Engineer: The target, an ANTAR domain-containing protein from Betaproteobacteria, offers a patch of small hydrophobic side chains bordered by charges. How does a 78-residue helical minibinder cover the one while accommodating the other?

Target: MRTFFAWHQSILTSNAHRRTSRLQILLLHDSEHDIARLEAVLLESGHYLCSVCANARTLAKEVERHRPDLLLIATDDPSRDMVEQICVQSQFRERPIVMLTESDDPQAMRAAVSAGVAAYVVAGFKPERMSAVLDVALLRFNHEREQFASIAAAERREAEQATIGKAKAWLRRQGLSENEAYAQLRATAMRERCTIAEVAERVVGA

Starting binder: QSEVKREFLELFREFLRRIRRDPDKFDREEFNEFFNELFYIFFNEGSDEVDDDEFEIMREILIRFDEIFDEVFRRQRQ

The predicted pose of the binder on its target:
């Protein structure tokens, strides 16, 4: 908590800026946005357009080929199906998707975020602020990825405990006490230099 | 001073008051709710209504928010 309050005071007195490392960006566009100006702004910010796509059909191939750090989608009116296609084809859990759109429809925005878009930016946003938008989008994406990893780890631990429970129940049907069943799983894990859950999986799966 | 910046700063001050009031009951989900609300204001309200100085203040708060996250929840992992 002390560091938290010191951080608050630092914000009130500091003008220091954090700079984002160079990003390899794939641009998908389906309209006559000012792409030349956007590209110039990104280059001035130290970022690189590794690919520019004119339609979503080639997106998956270009993502696989270039493995971009971020997808930038410039569209005037994103359909729900278009957003869902982009998210699936881009492997949205591997990299952030930032959408720039003319649409300010709250339902379209909620659908895009639910489909996995990291940032949904309505047109009229100054192109000169694009680097800051990308920084914040990356921050949110990394934060959400840490949440998903934490949830997945908790689910894996829960599944492992259930498997250990099943293995103990099987050993108890073979005549072992609960303590003996667990001790056997532990001894086998130590002997084979693996986890108790791995031993339990073999017991259950055999 | 724009209305967008005012709403953003008021939400940030509410976040700070919430942590100060009851830090032991503040969890990751509640932190993420404040993050998501601040991100929403920044992405959807940060157009021509704010000047460059105001925009930079909001940007700095969001970038430093990740540092707060690490400081608040670091102790819970040990």
């Amino acid at each position: 908590m002390r560091t938290f309050f010191a951080w608050h005071q630092s914000i009130l007195t500091s003008n220091a800026h954090r700079r984002t490392s160079r990003l390899q960006i794939l641009l998908l566009h389906d309209s006559e946005h000012d792409i030349a100006r956007l590209e110039a702004v990104l280059l001035e910010s130290g970022h690189y357009l590794c690919s520019v796509c004119a339609n979503a059909r080639t997106l998956a191939k270009e993502v696989e080929r270039h493995r971009p750090d971020l997808l930038l989608i410039a569209t005037d009116d994103p359909s729900r199906d278009m957003v869902e296609q982009i998210c699936v084809q881009s492997q949205f859990r591997e990299r952030p998707i930032v959408m720039l759109t003319e649409s300010d429809d709250p339902q379209a925005m909620r659908a895009a975020v639910s489909a996995g878009v990291a940032a949904y930016v309505v047109a009229g946003f100054k192109p000169e602020r694009m680097s800051a938008v990308l920084d914040v989008a990356l921050l949110r994406f990394n934060h959400e990825r840490e949440q998903f990893a934490s949830i997945a780890a908790a689910e894996r631990r829960e599944a492992e405990q259930a498997t250990i429970g099943k293995a103990k129940a099987w050993l108890r049907r073979q005549g072992l006490s609960e303590n003996e069943a667990y001790a056997q799983l532990r001894a086998t894990a130590m002997r084979e230099r693996c986890t108790i859950a791995e031993v339990a999986e073999r017991v259950v799966g055999a | 001073q724009s209305e967008v910046k005012r709403e953003f700063l008021e939400l940030f001050r509410e976040f700070l008051r919430r942590i100060r009031r009851d830090p032991d009951k503040f969890d990751r989900e509640e932190f993420n709710e404040f993050f998501n609300e601040l991100f929403y204001i920044f992405f959807n309200e940060g157009s021509d209504e704010v000047d460059d100085d105001e925009f930079e203040i909001m940007r700095e708060i969001l970038i430093r928010f990740d540092e707060i996250f690490d400081e608040v929840f670091r102790r819970q992992r040990q």

Analyst: Initially, the binder's second and third helices cover target A132, V133 and V136, the loop between them meets R129, and the first helix rests on F4 and W7. All structures here are computed, and every change in binding is a model's prediction, not a measurement.

Engineer: What does I57A do in the binder's third helix?

Analyst: The modelled interaction gets stronger, making this the current lead. Neither isoleucine nor alanine keeps contact with the target, and elsewhere binder D70 moves near target E146, a like charge. The contacts don't explain the gain.

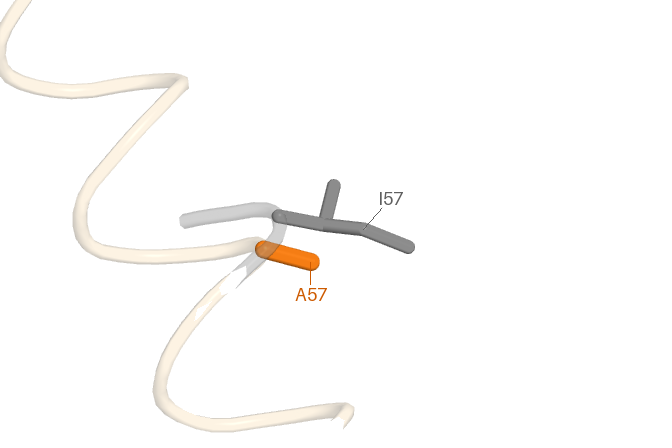
I57A has no target residue near enough to draw; close-ups show old side chains in gray, new ones in orange and target residues in blue. Throughout, dashed lines are the polar contacts of just the one model drawn; the text goes by what most predictions agree on, which may be fewer bonds.

Engineer: And K5Y, in the first helix?

Analyst: It ranks better and is kept. Tyrosine replaces a positive charge with an aromatic ring, but neither residue steadily touches the target, so any effect is presumably indirect.

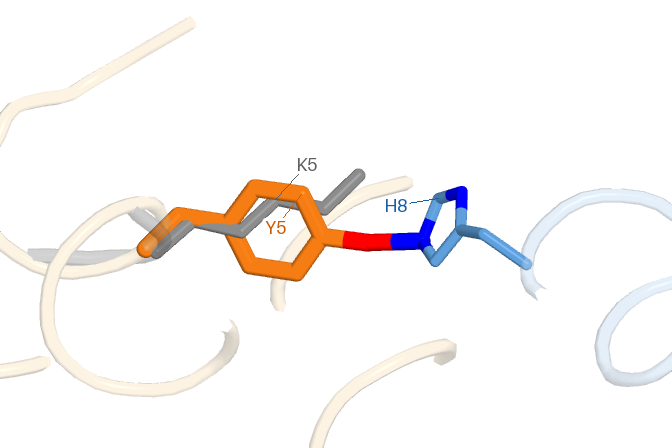
K5Y is shown with target H8, the old binder overlaid on the new pose.

Engineer: What about D66V, in the third helix?

Analyst: It is predicted to bind better and joins the lead. Aspartate lay against target L139; valine touches both L139 and H143. A nonpolar side chain probably suits that leucine better than a carboxylate, which is costly to strip of water. Binder F35 also gains packing against R140 and E144, and R28 hydrogen-bonds to Q147.

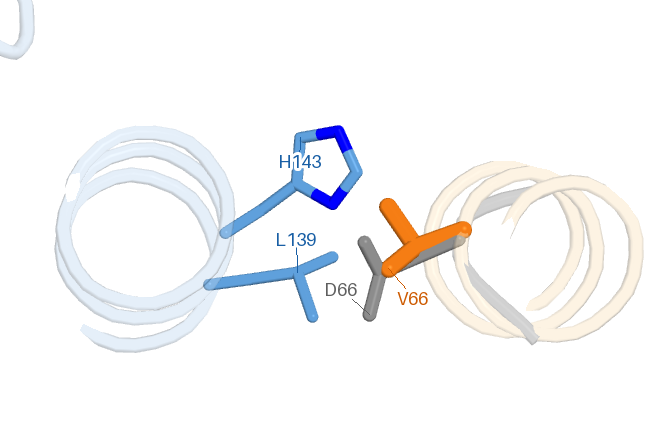
D66V is shown with target L139 and H143, the old binder overlaid on the new pose.

Engineer: Does Q1M matter?

Analyst: The ranking is essentially unchanged, so the lead stands. Neither residue at this terminus engages the target, although binder N36 loses a hydrogen bond to target R140.

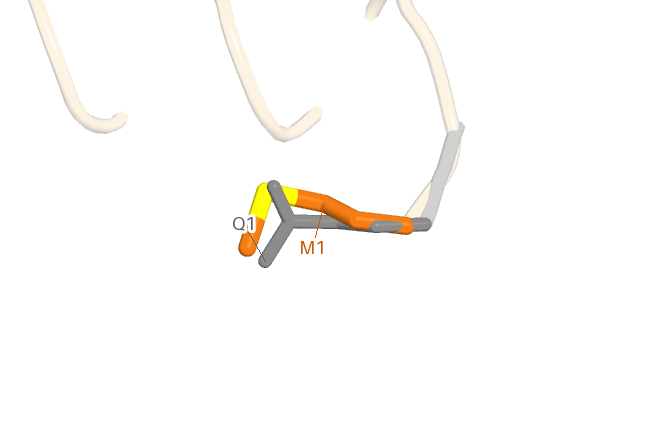
Q1M appears without nearby target residues, the old binder overlaid on the new pose.

Engineer: How about G46A/D52N, in the loop and at the start of the third helix?

Analyst: The modelled interaction strengthens, and both mutations carry forward. Glycine's backbone hydrogen bond to target R129 gives way to a glancing contact from alanine, while aspartate's salt bridge to R129 becomes a hydrogen bond from asparagine. Binder F42 gains contact with A132, and F55 with V133, though F43 loses V133. Removing a negative charge near target E128 may help, but this trial cannot separate the two mutations.

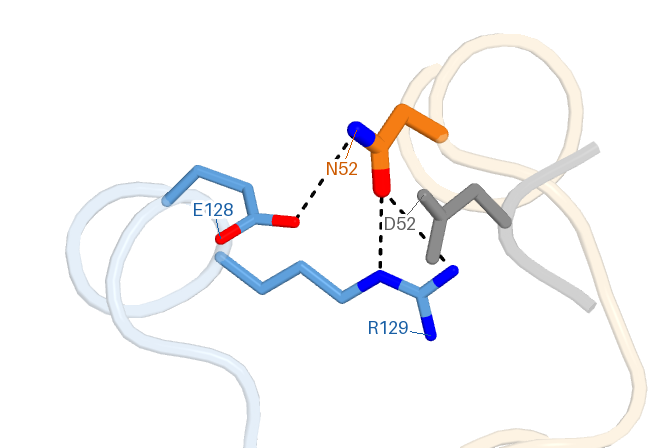
D52N is shown with target E128 and R129.

Engineer: What happens with F12L/Y40I, in the first and second helices?

Analyst: It ranks far worse and is dropped. F12 lay against target W7, whereas leucine meets I11. Y40 covered M109, whereas isoleucine has no lasting contact. Binder N44 also loses its hydrogen bond to the Y120 backbone. Both rings may supply reach and surface that the smaller replacements lack, though either loss could dominate.

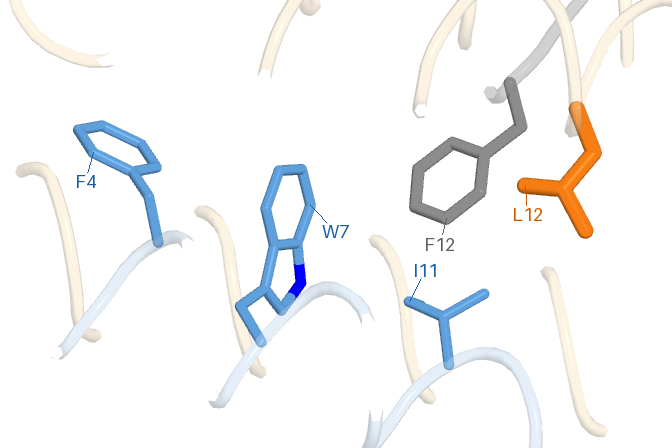
F12L is shown with target F4, W7 and I11.

Engineer: And R13H/R64L, in the first and third helices?

Analyst: Predicted binding stays about level, and the lead is unchanged. Histidine gives up R13's contact with target F4, while leucine trades R64's contact with W7 for target I11 and L12. Either these contacts matter little or the changes offset each other.

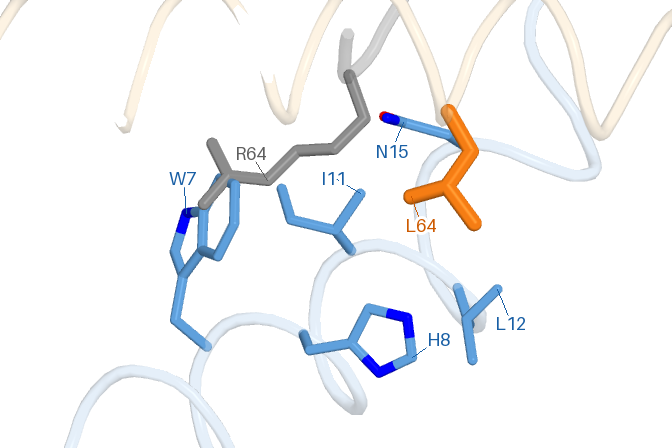
R64L is shown with target W7, H8, I11, L12 and N15.

Engineer: What comes of R13D/F39L/D51T?

Analyst: This combination is predicted to bind better and becomes the current lead. Residue 13 still touches target F4. In the second helix, leucine keeps F39's contact with R140 but gives up V136. In the loop, threonine makes a backbone hydrogen bond to R129, which D51 only brushed. Binder N36 regains R140, F43 regains V133, and R59 bonds to the H17 backbone, while the R28 bond to Q147 and an E67 salt bridge to R18 disappear. The interface may settle more comfortably, but no single mutation can take the credit.

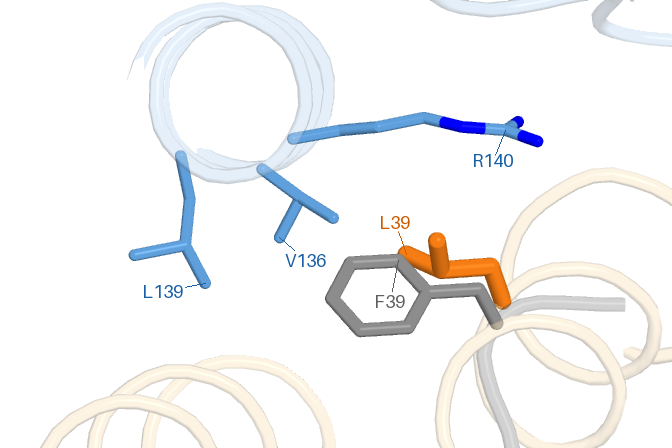
F39L is shown with target V136, L139 and R140.

Engineer: How does F55Q fare, in the third helix?

Analyst: The modelled interaction weakens, so F55 stays. Its ring spans target R129, A132 and V133; glutamine keeps the first two but misses V133. Binder N52 and E67 also lose hydrogen bonds to E128 and H17. A polar amide is probably a poorer cover for this nonpolar surface.

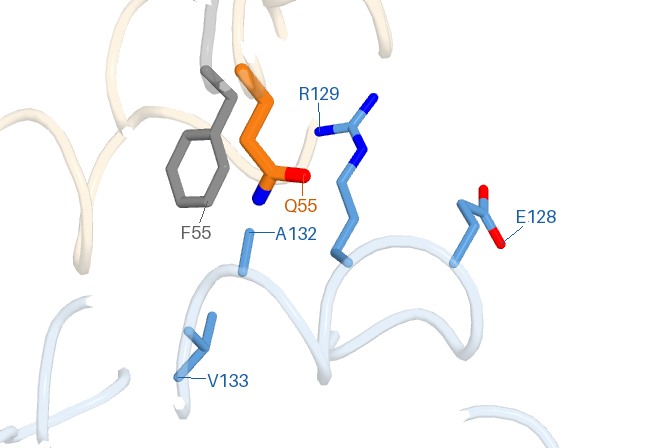
F55Q is shown with target E128, R129, A132 and V133.

Engineer: And D13N/S47T/N52H?

Analyst: It ranks about the same and isn't adopted. Residue 13 leaves target F4 and grazes H8. In the loop, threonine leans on K126 in place of serine's hydrogen bonds to A123 and R129. Histidine only skims E128 and R129, both of which N52 bonded. New bonds from binder E60 to the H17 backbone and R64 to S14 may compensate.

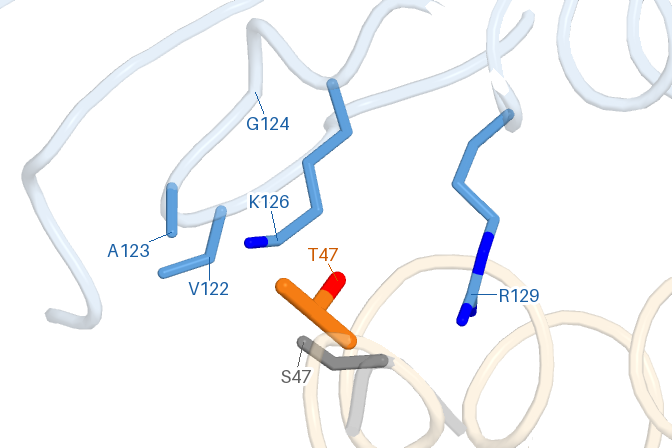
S47T is shown with target V122, A123, G124, K126 and R129.

Engineer: What about F42I/A46F, at the end of the second helix and in the loop?

Analyst: Predicted binding is much worse, and the pair is discarded. Isoleucine loses F42's hold on target A132 and V136, while the new ring at 46 meets G124, where alanine only grazed R129. The binder shifts, separating F35 from H143 and F43 from A137, and breaking S47's backbone bond to R129. Lost packing, added loop bulk or both could be responsible.

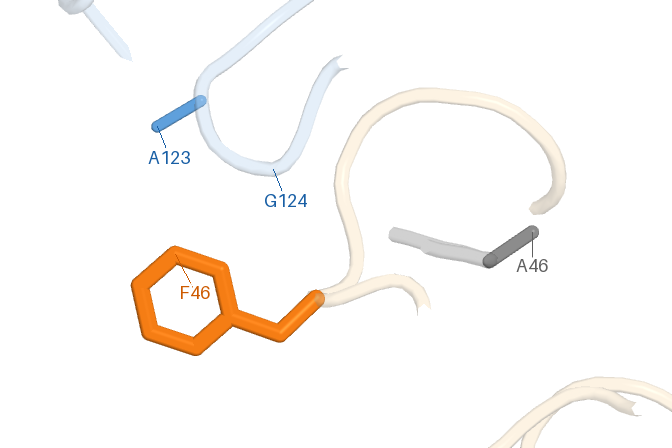
A46F is shown with target A123 and G124, the old binder overlaid on the new pose.

Engineer: And F42W alone?

Analyst: The modelled interaction gets far weaker, so phenylalanine remains. Tryptophan still touches target A132 and V136, but binder F43 loses V133, N44 loses its bond to the Y120 backbone, and D48 loses its salt bridge to K126. The larger ring plausibly props the neighbouring residues away from the target.

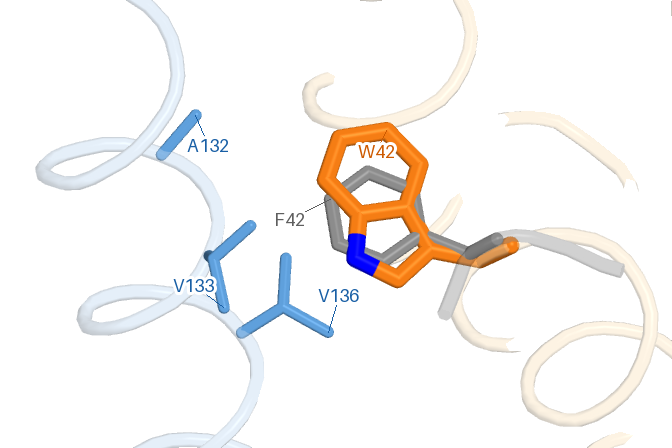
F42W is shown with target A132, V133 and V136.

Engineer: What does E60Q do in the third helix?

Analyst: The ranking hardly moves, and E60 is retained. Glutamate skims the target loop from S14 to H17, while neutral glutamine rests on I11. Binder R59, I63 and E67 all lose contact with H17, suggesting that this edge tolerates rearrangement.

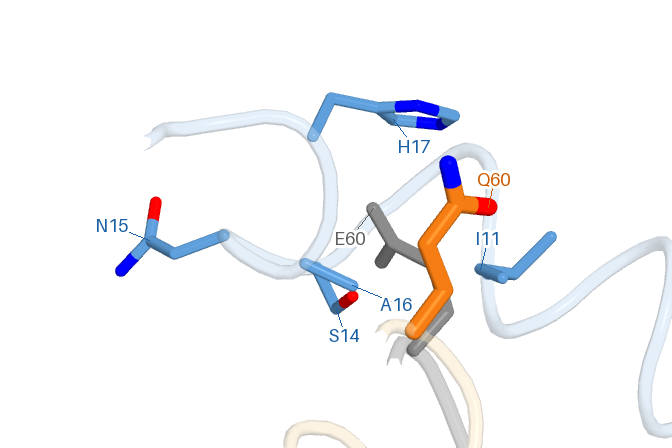
E60Q is shown with target I11, S14, N15, A16 and H17.

Engineer: How about R28E/T51N/E67D?

Analyst: Predicted binding is similar, leaving the lead in place. In the second helix, glutamate packs against target Q147, which R28 only brushed. Asparagine preserves the bond from 51 to R129, as a backbone interaction allows. In the third helix, aspartate swaps E67's hydrogen bond to H17 for a salt bridge with R18, with no net gain for the set.

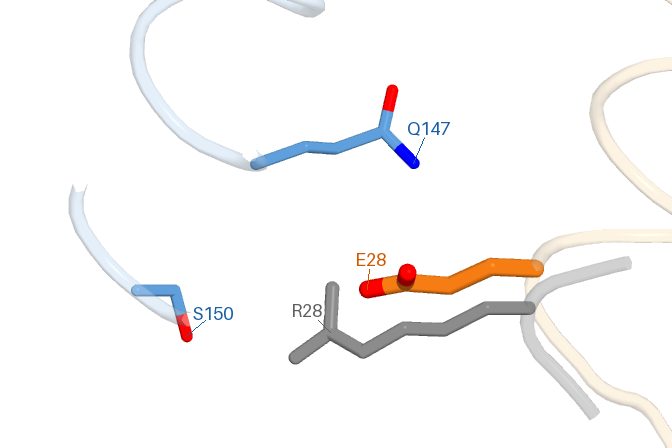
R28E is shown with target Q147 and S150.

Engineer: And A57F?

Analyst: It ranks level with the lead and isn't kept. Like alanine, the ring finds no steady partner on the target. Small size alone therefore seems not to explain alanine's earlier advantage over isoleucine.

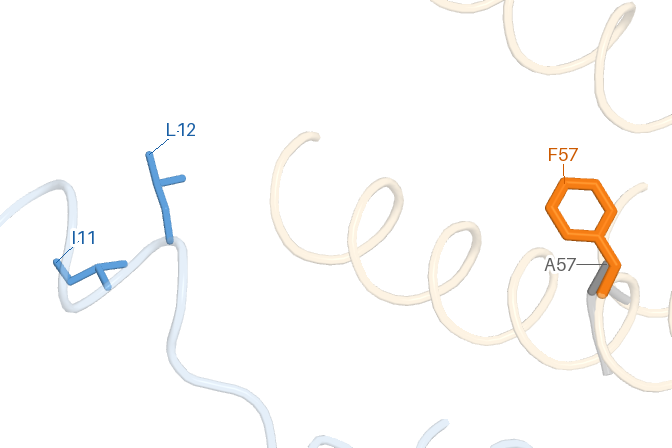
A57F is shown with target I11 and L12.

Engineer: Which design comes out best overall?

Analyst: The one carrying K5Y/R13D/F39L/G46A/D51T/D52N/I57A/D66V. It ranks far better than the start, and its interface is predicted with confidence.

Final binder: QSEVYREFLELFDEFLRRIRRDPDKFDREEFNEFFNELLYIFFNEASDEVTNDEFEAMREILIRFVEIFDEVFRRQRQ

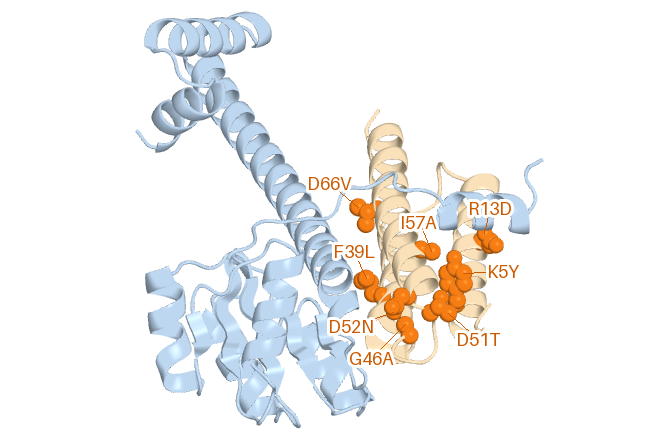
The final complex shows the target in pale blue, the binder in pale orange and the mutated side chains as orange spheres.

Engineer: So what does this target want from a binder?

Analyst: The predictions favor phenylalanines at binder 42 and 55 over target A132, V133 and V136, and a nonpolar valine at 66 against L139. F43 spans A119, V121, V133, V136 and A137, though no trial replaces it. The rings of F12 on W7 and Y40 on M109 look worth keeping, on evidence from a joint change.

Around that core, the best design uses polar contacts: N44 to the Y120 backbone, D48 to K126, R59 to D135, and the loop backbone and N52 to R129. Positions 13, 28, 60, 64 and 67 appear more forgiving. The predictions argue against tryptophan at 42, glutamine at 55, a carboxylate at 66, and the combinations F12L/Y40I and F42I/A46F.